Biochemist: The target is a saposin B-type domain-containing protein from Tigriopus californicus: MKTSAVFLLALVASTMAVPHHSNMKALSQARIDVFCDICQVLIQDLDDFITDDTTEGDILGFLENICVPLGLIGLEDICRSFIEEYGPDIIDQLVNENLSPSLLCGPQGLGICDA

The starting design is a 71-residue minibinder: NIQKIIERLIAKIQQLAQELRQLFAKEEQGENSEEFRRRISRLLKQFLRNIILLQKAKIKQQKLQKKQQQQ

How does it sit?

Structural biologist: All structures and outcomes here come from prediction, with nothing measured experimentally. The binder's second helix supplies most of the interface. Its F47, L48, I51, I52 and I59 cover a hydrophobic patch that includes target I38, V41, F62, I66 and L70, while its K45, R49 and K56 pair with target aspartates. The first helix rests against target L72, I73 and L75.

Biochemist: What does I51M do in the second helix?

Structural biologist: It comes out far behind the starting design in the prediction. Methionine keeps isoleucine's contacts with target I66 and P69 and also reaches L70, so a longer side chain may crowd this spot.

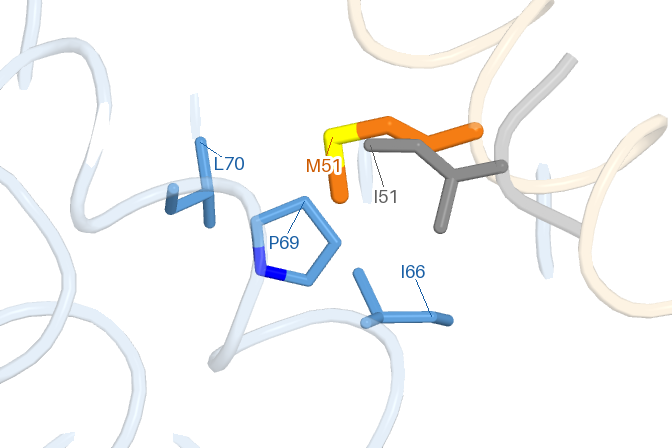
I51M near target I66, P69 and L70, with the old side chain gray, the new one orange and target residues blue. In every panel, a dashed line is a polar contact in that particular model; the discussion ignores those that don't recur across predictions.

Biochemist: And S41Y, earlier in that helix?

Structural biologist: The prediction is about level. A hydrogen bond to target D37 gives way to packing against target I32, perhaps an even trade.

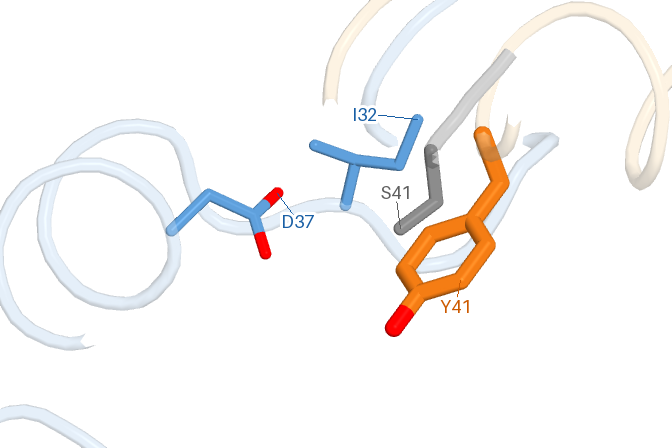
S41Y with target I32 and D37.

Biochemist: What about E27D+L48H?

Structural biologist: The pair is computed to be strongly unfavorable. In the parent, our best design so far, E27 touches target A26 and L48 nestles among target I38, V41 and L70. The candidate cannot be placed reliably. I suspect polar histidine in that oily patch, though neither substitution is isolated.

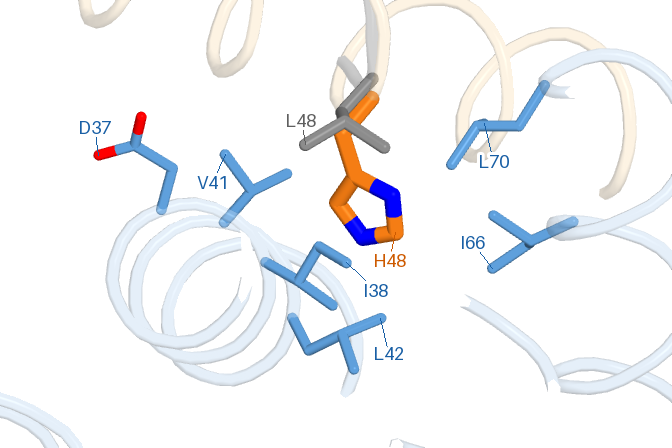
L48H overlaid on the parent's pose, near target I38, V41 and L70.

Biochemist: How does I13S fare in the first helix?

Structural biologist: It is computed to be roughly neutral. Isoleucine only grazes target L72 and serine finds no lasting partner. The pose shifts, but there seems little contact to lose.

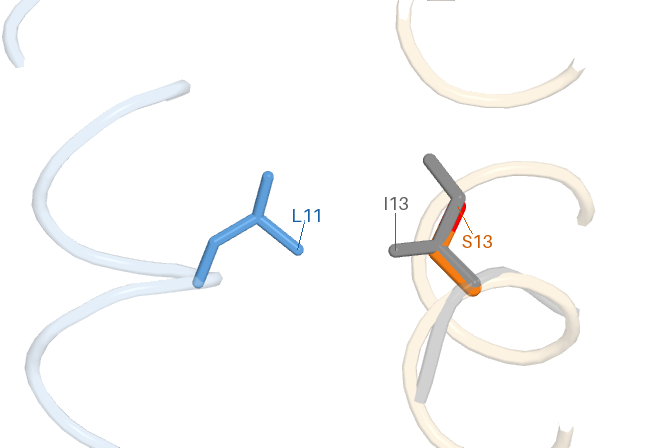
I13S near target L11, with the old binder overlaid on the new pose.

Biochemist: And E27Q+Q55E, one in each helix?

Structural biologist: This candidate comes out ahead in the prediction and becomes the parent. Position 27 lets go of target A26, while E55 stays against target F62 and N65 and adds a hydrogen bond to N65. A carboxylate is a good acceptor for that amide, but with two substitutions and a shifted pose, the credit is uncertain.

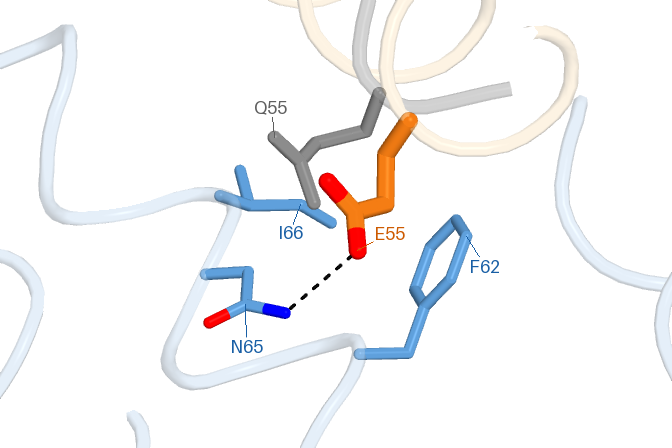
Q55E beside target F62, N65 and I66.

Biochemist: What happens with I51A?

Structural biologist: It is predicted to stabilize the complex and is carried forward. Alanine keeps target P69 but gives up I66. Binder F47 now reaches that proline too, while binder I52 loses target V41 and L42. Given the methionine result, a small residue here probably lets the helix settle more comfortably.

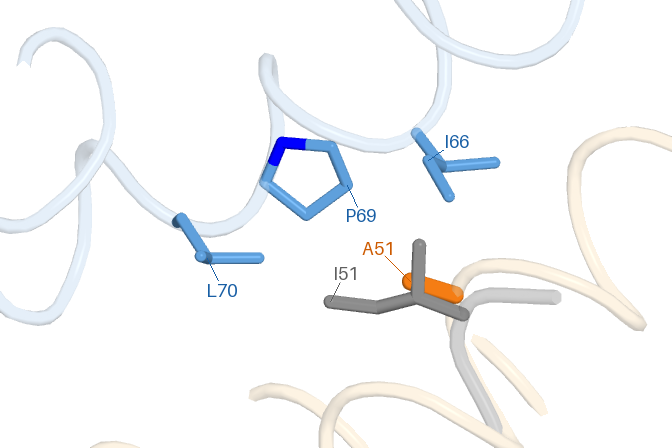
I51A with target I66, P69 and L70.

Biochemist: What of K12R+F24R, both in the first helix?

Structural biologist: The prediction hardly moves. Position 12 has no stable target contact either way. R24 still lies against target L75 and adds a hydrogen bond to the target I73 backbone. Losses elsewhere may offset that: binder F47 leaves target I73, and binder R49 loses its salt bridge to target D45.

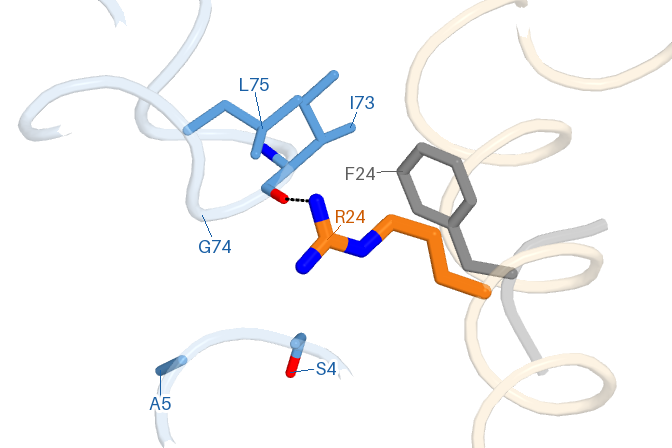
F24R near target I73, G74 and L75.

Biochemist: And I52V+I59V?

Structural biologist: It ties with the parent in the prediction. Each side chain is a carbon smaller, yet V52 still meets target D45, F62 and I66, and V59 still meets target F49 and F62.

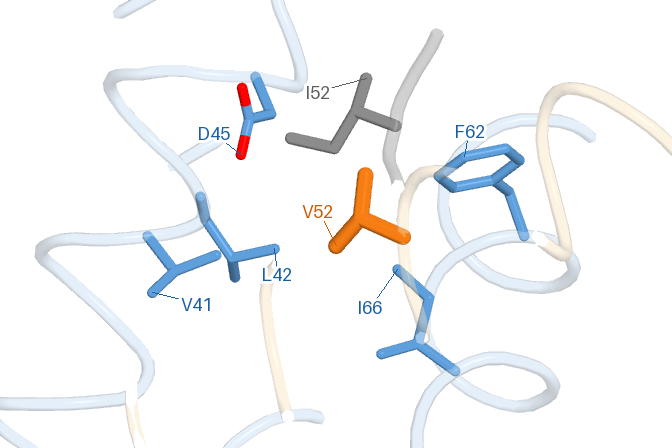
I52V among target D45, F62 and I66.

Biochemist: How about I52V+K66A?

Structural biologist: Little change is predicted. V52 slips off target D45 but holds the hydrophobic pair, F62 and I66. Binder position 66 has no consistent partner as lysine or alanine.

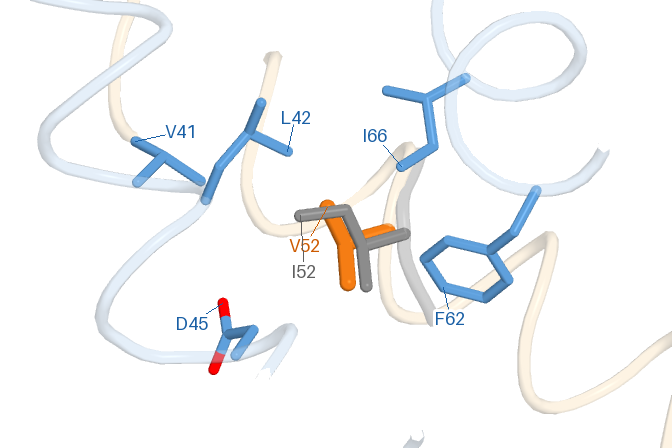
I52V with target V41, L42, D45, F62 and I66.

Biochemist: What does K45T+E55N give?

Structural biologist: It is predicted to destabilize the complex greatly. K45 lies along target D37, Q40 and V41 and hydrogen bonds to Q40, whereas threonine only brushes D37 and V41. N55 loses target N65 and bonds to the target F62 backbone instead. Both shorter side chains miss their former hydrogen bond partners, so either could be responsible.

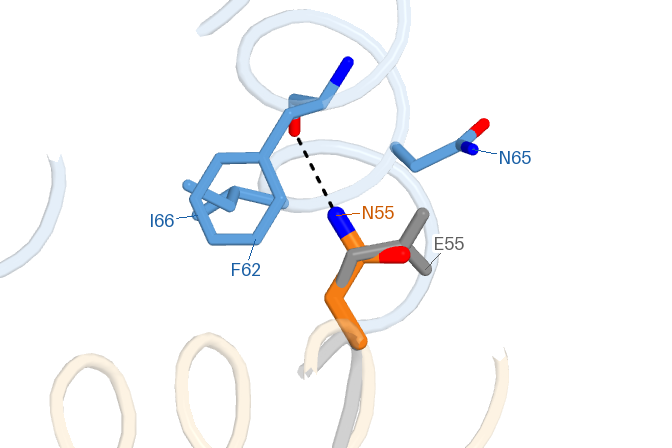
E55N near target F62, N65 and I66, with the old binder overlaid on the new pose.

Biochemist: And I59V+Q62A?

Structural biologist: That is computed to be about neutral. V59 keeps target F49 while losing target F62, apparently at little cost. Binder position 62 makes no lasting contact before or after.

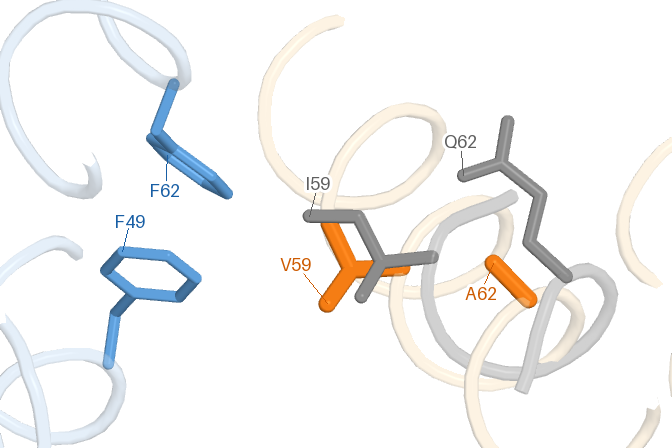
I59V+Q62A with target F49 and F62.

Biochemist: What about I52V+E55D?

Structural biologist: It comes out behind in the prediction. V52 loses target F62, and D55 touches that ring but no longer reaches target N65. Since valine is tolerated in other candidates, I suspect aspartate, which has glutamate's charge without its length.

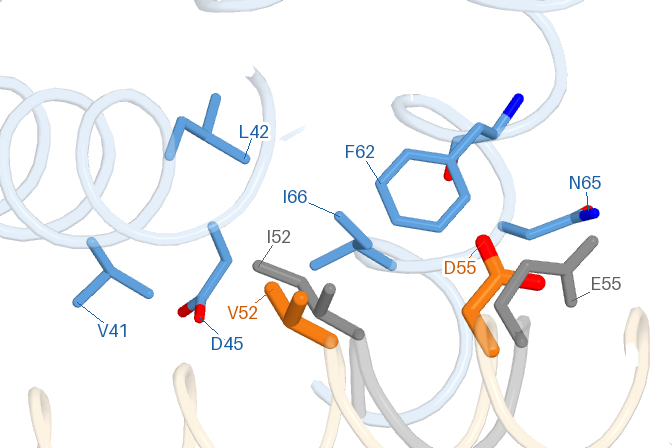
I52V+E55D near target D45, F62, N65 and I66.

Biochemist: What does F24R do alone?

Structural biologist: It finishes level with the parent in the prediction. Arginine again keeps target L75 and bonds to the target I73 backbone, while binder R49 loses its links to target Q44 and D45. Gain and loss may cancel.

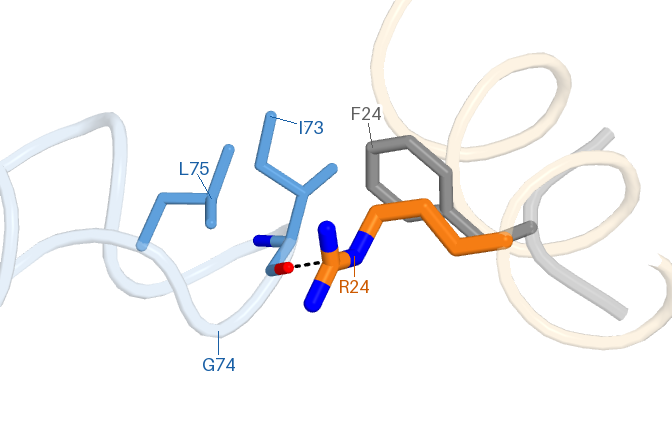
F24R beside target I73, G74 and L75.

Biochemist: And L48R?

Structural biologist: The prediction puts it far behind. Leucine's seat among target I38, V41 and L70 is replaced by no dependable binding arrangement at all. The likely cause is the cost of burying a charge among nonpolar side chains.

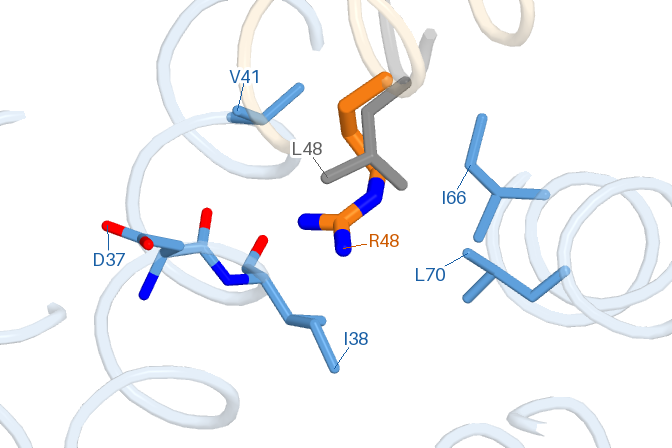
L48R with target D37, I38, V41, I66 and L70.

Biochemist: How does I52V fare by itself?

Structural biologist: It makes no appreciable difference to the prediction. Valine retains target D45, F62 and I66, so isoleucine's extra carbon appears dispensable.

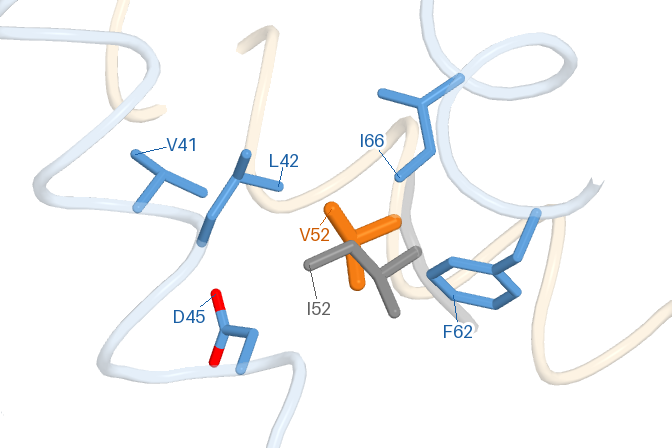
I52V beside target D45, F62 and I66.

Biochemist: What of R21N+L48Y?

Structural biologist: This candidate is computed to be unfavorable. N21 preserves arginine's hydrogen bond to the target L72 backbone and its contact with I73. Y48 keeps leucine's partners and adds target D37. Binder I52 and K56 gain contacts, but binder L44 leaves target V34 and D37, and binder K45 loses its bond to target Q40. The ring may be displacing its neighbors.

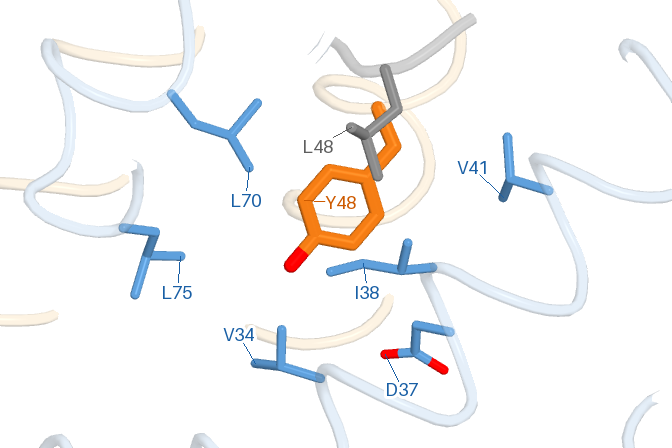
L48Y among target D37, I38, V41 and L70.

Biochemist: And I52W?

Structural biologist: It is predicted to destabilize the complex. Tryptophan adds target L42, L46 and F49 to isoleucine's contacts. However, binder I59 loses target F49, and binder K56 loses its bond to the target D45 backbone. The bulky indole seems to gain surface at their expense.

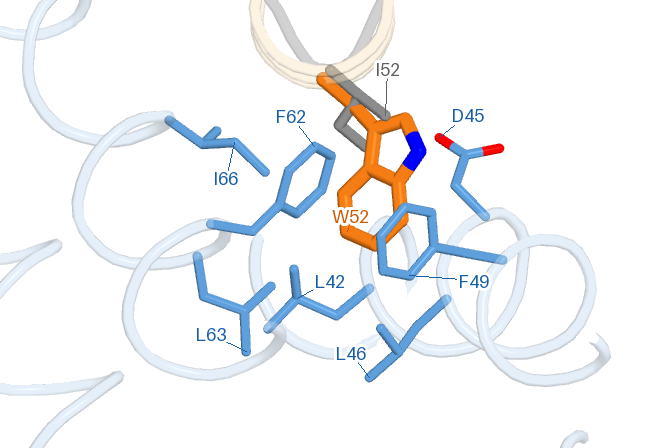
I52W with target L42, D45, L46, F49, F62 and I66.

Biochemist: What about L48Y on its own?

Structural biologist: It is computed to be highly unfavorable. Tyrosine keeps target L70 but trades I38 and V41 for D33, V34 and D37, suggesting a poor fit in leucine's place. Binder S41 and K45 also lose their hydrogen bonds. The contacts at position 21 don't explain why the penalty is milder alongside R21N.

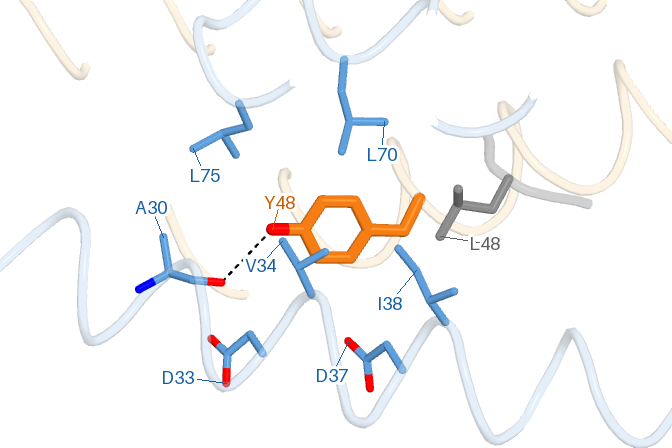
L48Y near target D33, V34, D37, I38 and L70.

Biochemist: And K45Y?

Structural biologist: It falls behind the parent in the prediction. Tyrosine holds only target V41, giving up D37 and the bond to Q40. Binder S41 and L44 also lose target D37, and binder R49 loses its bond to target Q44. A flexible, positive side chain probably suits this acidic, polar edge better.

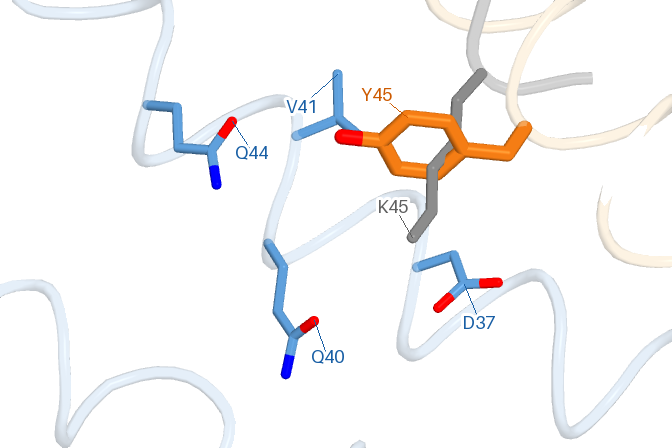
K45Y with target D37, Q40, V41 and Q44.

Biochemist: Which design is best overall?

Structural biologist: The one carrying E27Q+I51A+Q55E, which comes out far ahead of the start in the prediction and has a confidently modelled interface: NIQKIIERLIAKIQQLAQELRQLFAKQEQGENSEEFRRRISRLLKQFLRNAILLEKAKIKQQKLQKKQQQQ

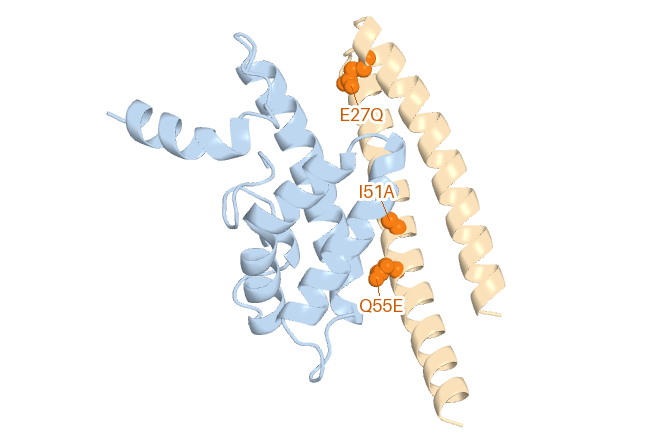
The final complex, with the target pale blue, the binder pale orange and the side chains of E27Q+I51A+Q55E as orange spheres.

Biochemist: So what does this target want from a binder?

Structural biologist: The predictions favor a helix with a closely fitted hydrophobic face. They prefer leucine at binder position 48 against target I38, V41 and L70, a small alanine at 51 against target P69, and isoleucine or valine at 52 and 59 near target F62. Around that face they favor long polar side chains: lysine at 45 reaching target D37 and Q40, and probably glutamate at 55 reaching target N65. Binder R49 and K56, never varied, supply salt bridges to target D45 and D48.

Binder positions 13, 24 and 41 appear more forgiving. The predictions argue against charged or aromatic residues at 48, methionine at 51, tryptophan at 52, tyrosine at 45 and, less certainly, shorter side chains at 55. On this surface, a side chain that touches more of the target does not necessarily improve predicted binding.